Point mutations in a minibinder against a Chryseobacterium receiver domain protein

The target was a response regulator receiver domain-containing protein from Chryseobacterium.

Target sequence: MTKDYLNVFLIEDDEGKRIFFENIFTDSKIAITTNTFHNVKCVMDLLGEEDILVPEMVWINKSILEKDNSEFLSEIKSDVKFNTMVILIYSEKFKNDEEDDFLVKGANILMKLPDNYKDMKKIVSEIITINWQYHTSGFNKNNFIMKV

Starting binder sequence: NSKPELLYKLDAQVSDDITGTGKLVKYDDKRVLIVAVKIKNQKPQIARFTNPNFVKADIRKGIDKFANEVKSQ

Co-folded model of the target and the binder:
Amino acid sequence: MTKDYLNVFLIEDDEGKRIFFENIFTDSKIAITTNTFHNVKCVMDLLGEEDILVPEMVWINKSILEKDNSEFLSEIKSDVKFNTMVILIYSEKFKNDEEDDFLVKGANILMKLPDNYKDMKKIVSEIITINWQYHTSGFNKNNFIMKV
Amino acid sequence: NSKPELLYKLDAQVSDDITGTGKLVKYDDKRVLIVAVKIKNQKPQIARFTNPNFVKADIRKGIDKFANEVKSQ
């Protein structure tokens, strides 16, 4: 049976950003189930449990990833159970060398947040649509990379 | 904690309208090739390849391979 929705983990501690992303996900033509976490530790604790449903995507604020010393990427991508998850890091700003380091460590999508709601909604919708197509097509996504 | 180490970088003119950049990076016991291909008037597209045996010569091969994939889209 083909899966009818995307399961997304959102790691964000700012209430405004959480509500914003959740509203866009709820408005998506593609059905999305969202679980929201304040930090990386909560996600790692949940993923360490047996019999959990592994999400198709993890969206994480760069500031939270930096706060936790960035071991999240290497731990996730070294585990065959989790290494197919699409990891999206978003931020208002990325430094030049920083982007390549995230990609090398295993991130799939780097999303620069625009400064207005209309563009933000458009970019988020594009990312969801592209990832839905990947998940429904049966194609191998090991090399999937985007910078937006 | 290990950190990524850039081993080699190559900028290439693939064709009149297409440029490419490749970076071969060592991270832990892996070698990761990050390739960016830009078609004139379009956003760059990026691919990642991982192989512990990548060498400098593989950078241009990776750029050419990805450029062909991008052209056929």
């Amino acid at each position: 049976m083909t899966k009818d929705y995307l399961n997304v983990f959102l790691i964000e501690d700012d209430e405004g950003k959480r509500i914003f992303f959740e509203n866009i996900f709820t408005d998506s033509k593609i059905a999305i189930t969202t679980n929201t976490f304040h930090n990386v530790k909560c996600v790692m604790d949940l993923l360490g449990e047996e019999d959990i449903l592994v999400p198709e995507m993890v969206w994480i604020n760069k500031s939270i990833l930096e706060k936790d010393n960035s071991e999240f990427l290497s731990e996730i991508k070294s585990d065959v159970k989790f290494n197919t998850m699409v990891i999206l890091i978003y931020s208002e700003k990325f430094k030049n060398d920083e982007e390549d380091d995230f990609l090398v460590k295993g991130a799939n999508i780097l999303m620069k947040l625009p400064d207005n709601y209309k563009d933000m909604k458009k970019i988020v919708s594009e990312i969801i649509t592209i990832n839905w197509q990947y998940h429904t097509s049966g194609f191998n996504k090991n090399n999937f990379i985007m910078k937006v | 904690n290990s950190k990524p180490e850039l081993l080699y970088k190559l900028d290439a003119q693939v064709s009149d309208d297409i440029t490419g950049t490749g970076k071969l990076v060592k991270y832990d016991d892996k070698r990761v090739l990050i390739v960016a291909v830009k078609i004139k008037n379009q956003k760059p597209q990026i691919a990642r390849f991982t192989n512990p045996n990548f060498v400098k010569a593989d950078i241009r091969k990776g750029i050419d391979k990805f450029a062909n994939e991008v052209k056929s889209q």

All structures and binding changes were predicted by a model, not measured at the bench.

1. The binder mutation P4Y lowered predicted affinity relative to the starting design, which stayed on as the reference, meaning the best design so far. Pro4 sat in a binder loop and rested against the target's Asp101, Val104 and Lys105. With tyrosine there, the model could not place the binder reliably. Proline is compact and stiffens the backbone, and either property may have helped the loop fit this helical surface.

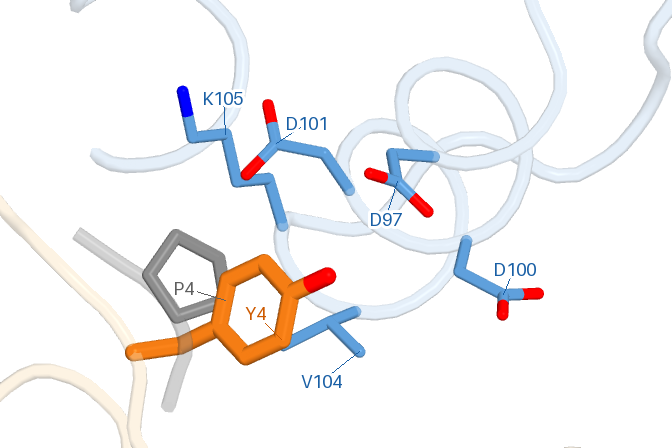
P4Y, with the old side chain in gray, the new one in orange, and target residues Asp97, Asp100, Asp101, Val104 and Lys105 in blue. Here and below, any dashes link polar atoms that lie close in one sampled model; some don't hold up in repeat predictions, and the text doesn't count them.

2. With R48G, predicted affinity fell sharply. Arg48, on the binder's fourth strand, had formed hydrogen bonds to the target backbone at Leu103, Gly106 and Ala107 while lying against Gly106 and Ile145. Glycine has no side chain to do either job, and the mutant had no dependable binding mode. Arginine can donate several hydrogen bonds at once, which probably made it an anchor.

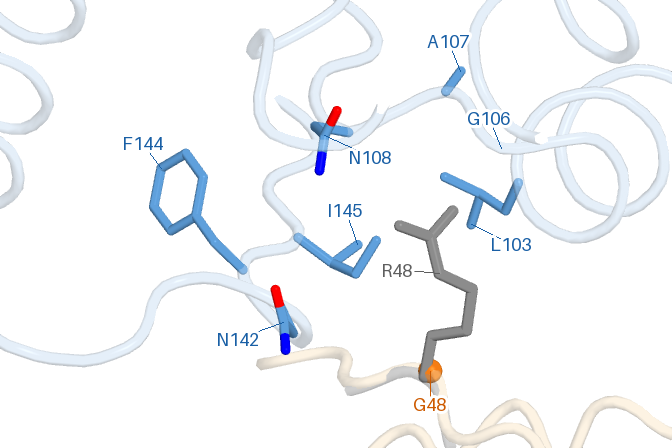
R48G laid onto the earlier design's pose, near target residues including Leu103, Gly106, Ala107 and Ile145.

3. The Y27V mutant was far less likely to bind, by the model. Tyr27, on the binder's second strand, had leaned on the target's Val104 and Lys105, and without it the arrangement of the complex became uncertain. Valine is hydrophobic and well suited to strands, but it was probably too short to cover the surface that the aromatic ring had reached.

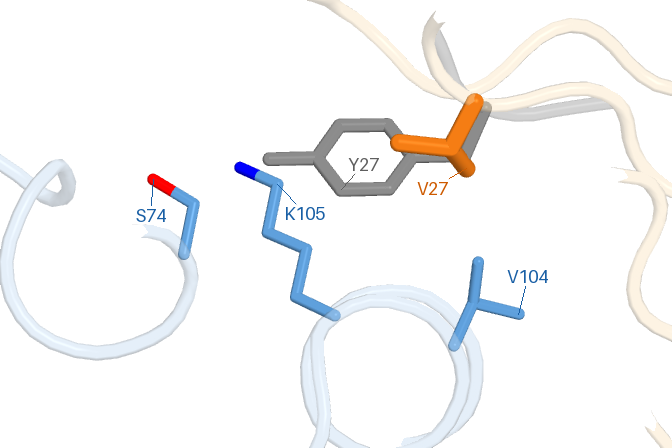
Y27V beside the target's Ser74, Val104 and Lys105.

4. I34F had a negative predicted effect. From the binder's third strand, Ile34 had made nonpolar contact with the target's Leu103 and Val104. Phenylalanine kept the position hydrophobic, yet the model gave no trustworthy pose from which to read new contacts. A broad, rigid ring may have been the wrong shape for the space.

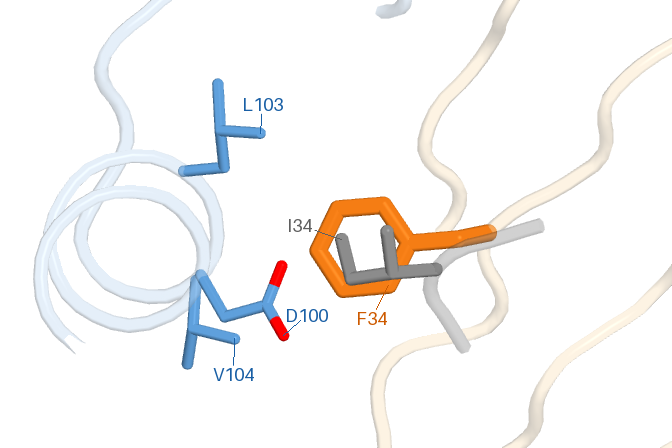
I34F with target residues Asp100, Leu103 and Val104.

5. Predicted affinity decreased steeply with V32D. Val32, also on the binder's third strand, had touched the target's Val104, and the aspartate mutant could not be positioned with confidence. The binder's Pro4, Val25, Tyr27 and Ile34 had gathered around that same valine. A carboxylate in such a cluster would likely give up its surrounding water and find no polar partner in return.

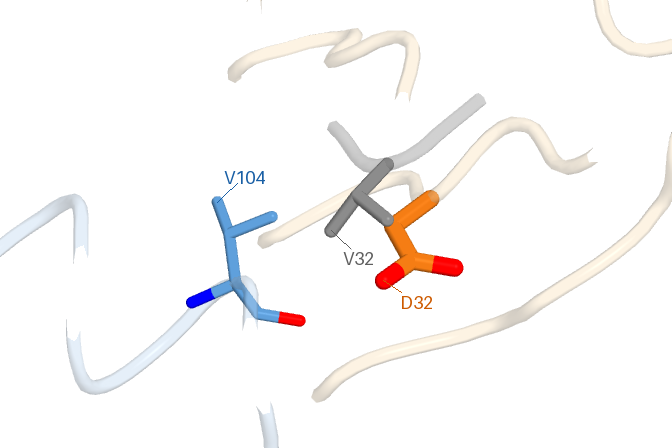
V32D next to the target's Val104.

6. D28K raised predicted affinity, and this mutant became the reference. Asp28, in a binder loop, had made no consistent contact with the target. Lys28 formed a salt bridge with the target's Glu71 and a hydrogen bond to its Ser74. Exchanging a short acid for a long, positively charged side chain apparently let the loop reach a helix that offered the opposite charge.

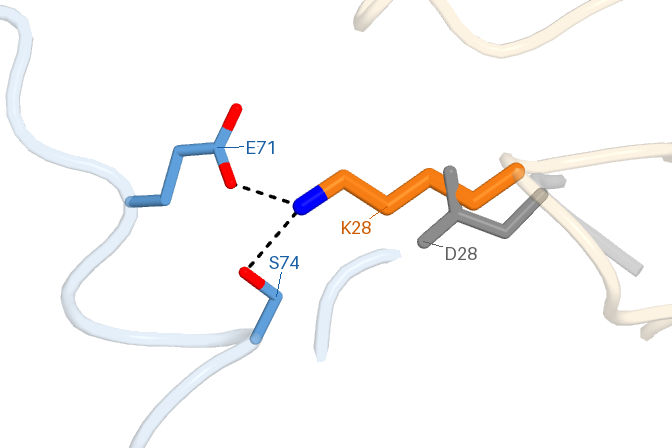
D28K with the target's Glu71 and Ser74.

7. P4N was inferior to the new reference by the score. Asn4 formed a hydrogen bond to the target's Asp101 but gave up proline's packing against Asp101, Val104 and Lys105. Elsewhere, the binder's Lys28 lost its hydrogen bond to the target's Ser74. Together with the tyrosine result, this suggested that proline's fit or rigidity was worth more than a new polar contact.

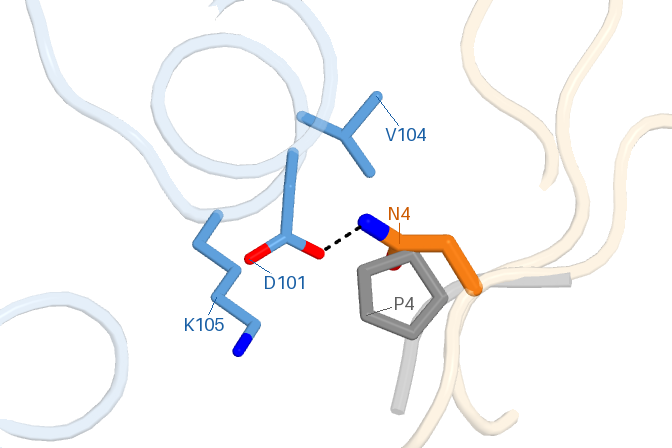
P4N alongside target residues Asp101, Val104 and Lys105.

8. The predicted effect of Y27E was strongly negative. The binder lost the ring that had lain against the target's Val104 and Lys105, and the model no longer settled on a pose. Glutamate could in principle pair with that lysine, but it offers little nonpolar surface. As with valine at this position, the missing aromatic ring was the likely cause.

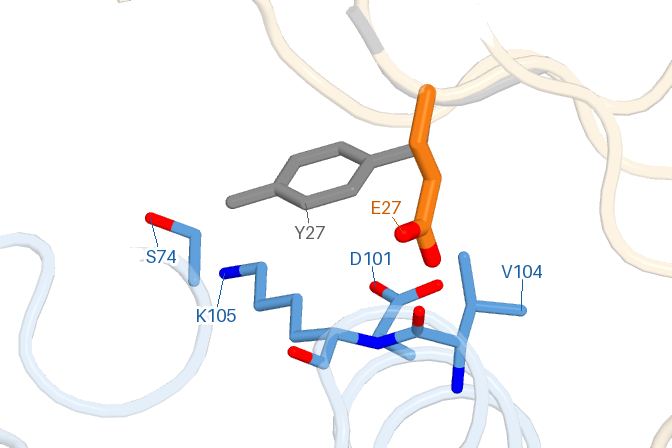
Y27E superimposed on the earlier design's pose, with the target's Ser74, Asp101, Val104 and Lys105.

9. I34L made the design more likely to bind, by the model, and was carried forward with D28K. In the reference, the binder's Ile34 had contacted only the target's Val104, whereas Leu34 reached Asp100, Leu103 and Val104. The two side chains are the same size, but leucine branches one carbon farther from the backbone. That shift seemed to put its bulk where the target helix could meet it.

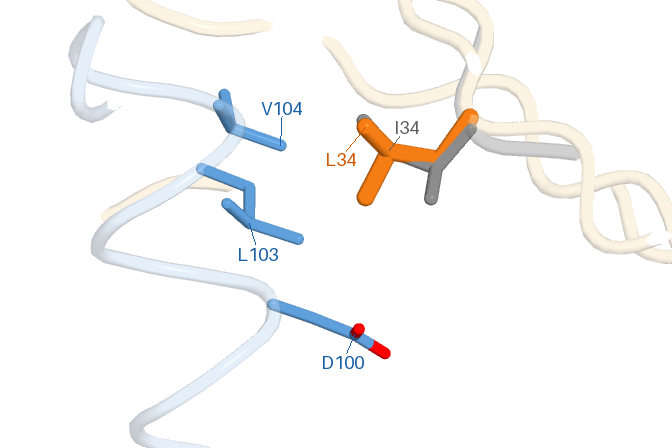
I34L against the target's Asp100, Leu103 and Val104.

10. Predicted affinity increased with V25Y, which joined D28K and I34L in the reference. Val25, on the binder's second strand, had touched only the target's Val104. Tyr25 kept that contact, and it also lay against the target's Asp100 and formed a hydrogen bond to it. A nonpolar ring tipped with a hydroxyl plausibly suited this spot, where a hydrophobic residue sat beside an acidic one.

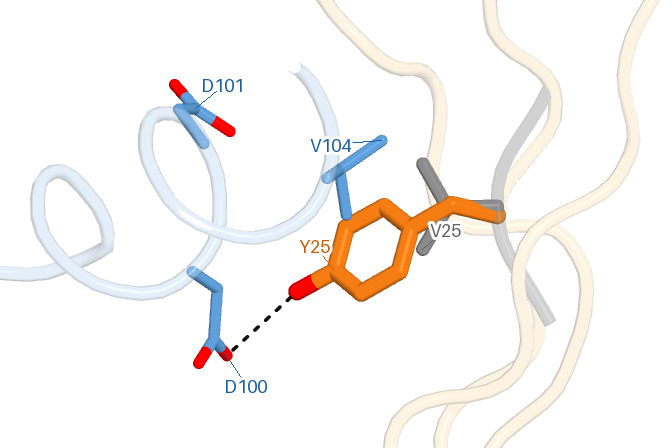
V25Y with target residues Asp100, Asp101 and Val104.

11. I46Y left predicted affinity about the same and was not kept. On the binder's fourth strand, Tyr46 lay against the target's Ile145 and Lys147, just as Ile46 had. A backbone-to-backbone hydrogen bond appeared between the binder's Arg48 and the target's Asn143, but neither that bond nor the larger side chain brought a clear benefit.

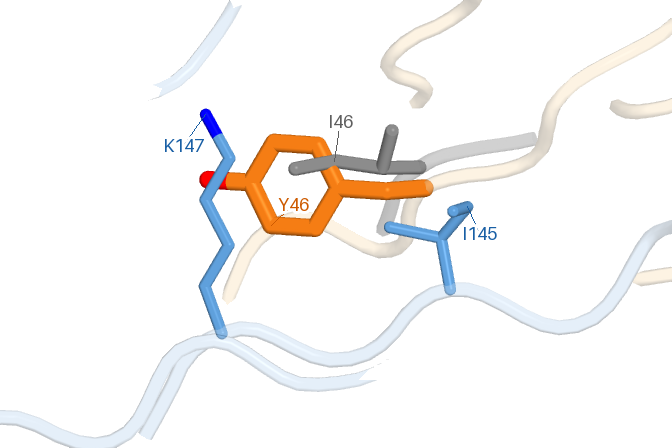
I46Y beside the target's Ile145 and Lys147.

12. With V32L, predicted affinity fell. The binder's Leu32 touched the target's Val104 as Val32 had, so the contacts did not explain the loss. Leucine's extra carbon may have crowded the cluster, or valine's greater preference for strands may have mattered. Either way, hydrophobic character alone did not appear to be enough here.

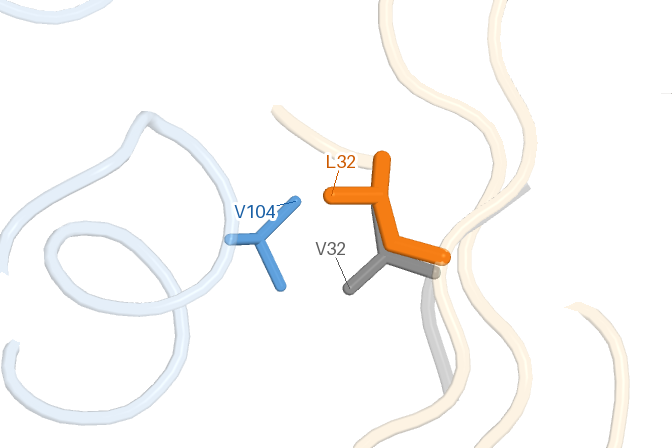
V32L and the target's Val104.

13. The predicted effect of F49Y was neutral, and the reference stayed as it was. Phe49, on the binder's fourth strand, had no lasting contact with the target, and Tyr49 only grazed the target's Asn143. Neighboring side chains on a strand usually point opposite ways, which could explain why a position right next to the binder's Arg48 was so little involved.

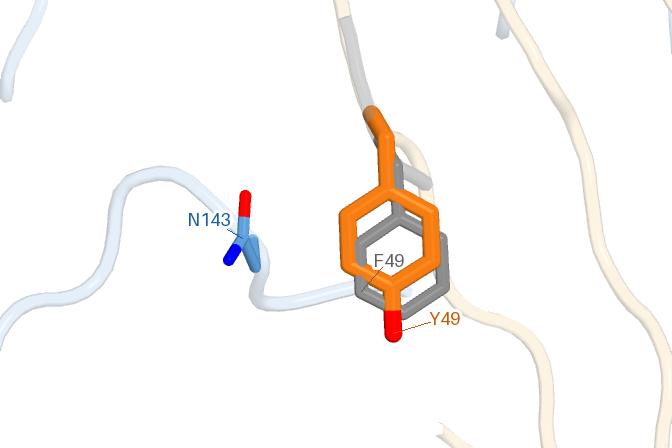
F49Y near target residue Asn143.

14. The N1S mutant was about level with the reference by the score and was set aside. Asn1, in the loop at the binder's amino terminus, had brushed the target's Ser70 and Glu71, while Ser1 made no persistent contact. Chain ends are often mobile, so that light touch had probably contributed little.

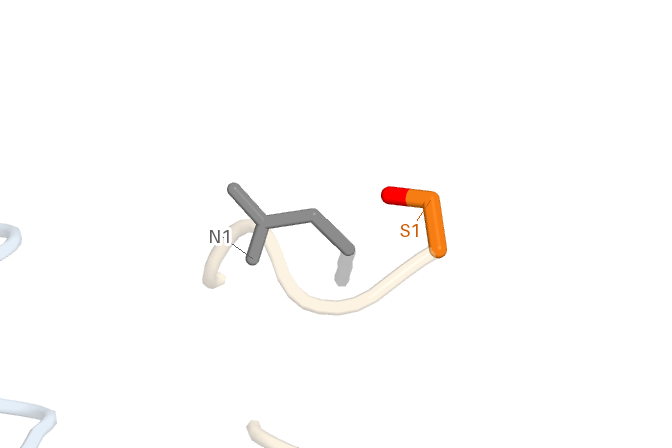
N1S, with the old binder laid onto the new pose and no target residue close enough to draw.

15. R48E decreased predicted affinity. The binder's Glu48 still touched the target's Ile145, but the hydrogen bonds to the backbone of Leu103, Gly106 and Ala107 were gone, as was the packing against Gly106. Arg48 had sat near the target's Lys77, so reversing its charge removed a possible repulsion. Any such relief was apparently outweighed, since a charged glutamate cannot donate hydrogen bonds to backbone carbonyls.

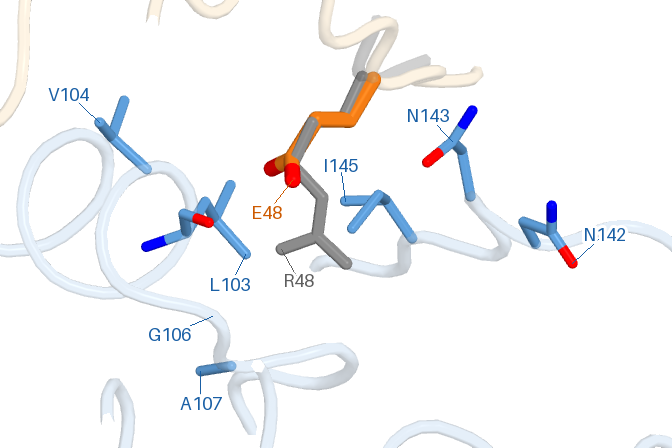
R48E among target residues including Leu103, Gly106, Ala107 and Ile145.

16. I46F was about as likely to bind as the reference, by the model, so isoleucine stayed. Phe46 kept the contacts with the target's Ile145 and Lys147, and the binder's Arg48 again gained a main-chain hydrogen bond with the target's Asn143. With isoleucine, tyrosine and phenylalanine all faring alike, this site seemed to accept bulky side chains of different shapes.

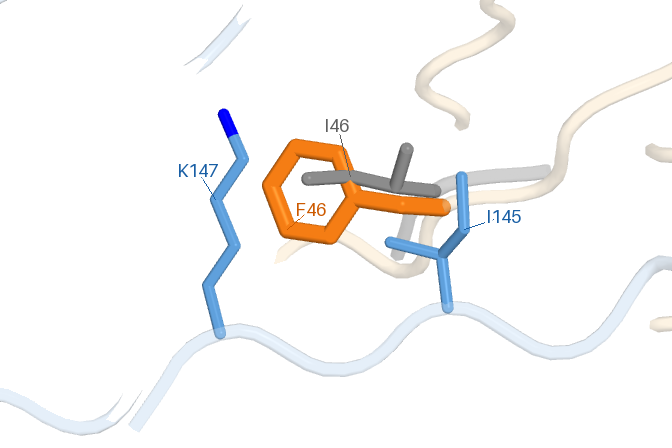
I46F with target residues Ile145 and Lys147.

17. L34F was far inferior by the score. The binder's Phe34 kept leucine's contacts with the target's Leu103 and Val104, but lost Asp100 and reached Ile145 instead. That exchange alone did not obviously account for so large a drop. Phenylalanine had now lost to both isoleucine and leucine here, which suggested that its ring disturbed the fit of the two surfaces.

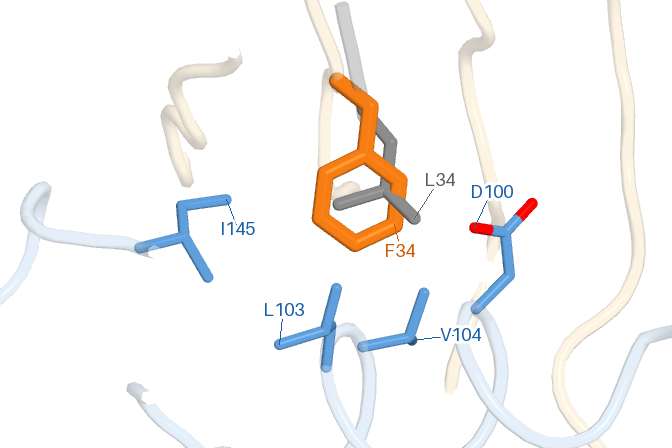
L34F beside the target's Asp100, Leu103, Val104 and Ile145.

18. R48H caused a large fall in predicted affinity. The binder's His48 kept the hydrogen bond to the target backbone at Leu103 and the contact with Ile145, but lost the bonds to Gly106 and Ala107. It instead bonded to the backbone of the target's Asn142, and met Asn143 through packing and a main-chain hydrogen bond. These new contacts did not compensate, perhaps because histidine was too short to span the site that arginine had filled.

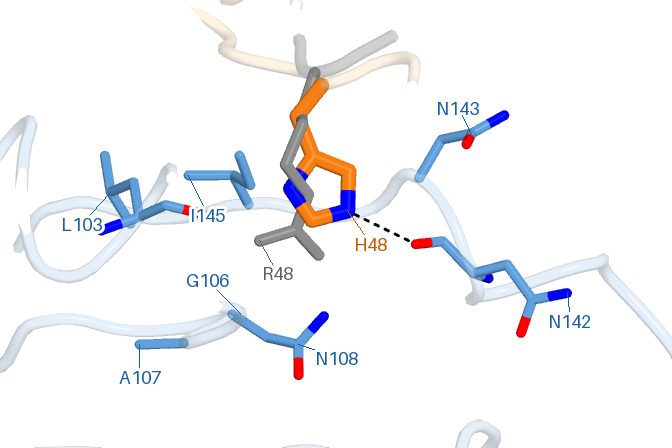
R48H with target residues including Leu103, Gly106, Ala107, Asn142, Asn143 and Ile145.

The best design overall was D28K+I34L+V25Y. It was far more likely to bind than the starting design, by the model, and its interface was predicted with confidence.

Final binder sequence: NSKPELLYKLDAQVSDDITGTGKLYKYKDKRVLLVAVKIKNQKPQIARFTNPNFVKADIRKGIDKFANEVKSQ

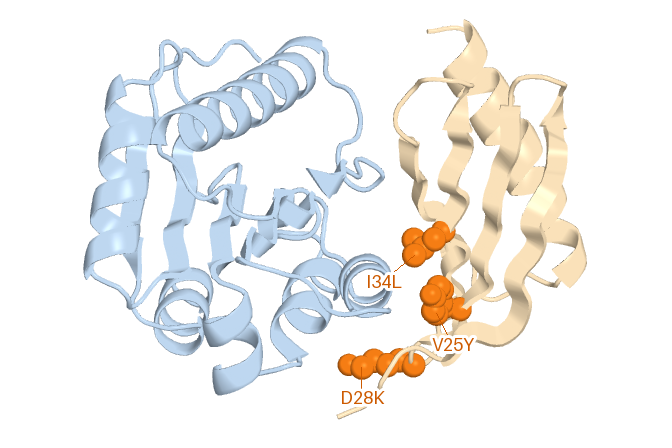
The whole final complex, with the target in pale blue, the binder in pale orange, and the side chains that differ from the start as orange spheres.

The predictions favored a binder that closely surrounded the target's Val104, with a particular shape at each position. On the binder, that meant proline at 4, tyrosines at 25 and 27, a compact valine at 32 and leucine at 34. They also favored arginine at binder position 48, where a long hydrogen bond donor could reach the target backbone at Leu103, Gly106 and Ala107.

Around this center, the model preferred partners for the target's acidic residues. The binder's Lys28 paired with the target's Glu71 and bonded to Ser74, and the binder's Tyr25 bonded to the target's Asp100. In the final design, the binder's Lys3 and Lys23 also formed salt bridges with the target's Asp101 and Asp100, respectively, though neither lysine was tested by mutation. Binder position 46 accepted isoleucine or either aromatic residue tried, and conservative changes at 1 and 49 made little difference.

By these predictions, a binder for this target should avoid replacing Pro4 or Arg48, losing the ring at 27, putting an acid or a longer side chain at 32, and placing phenylalanine at 34.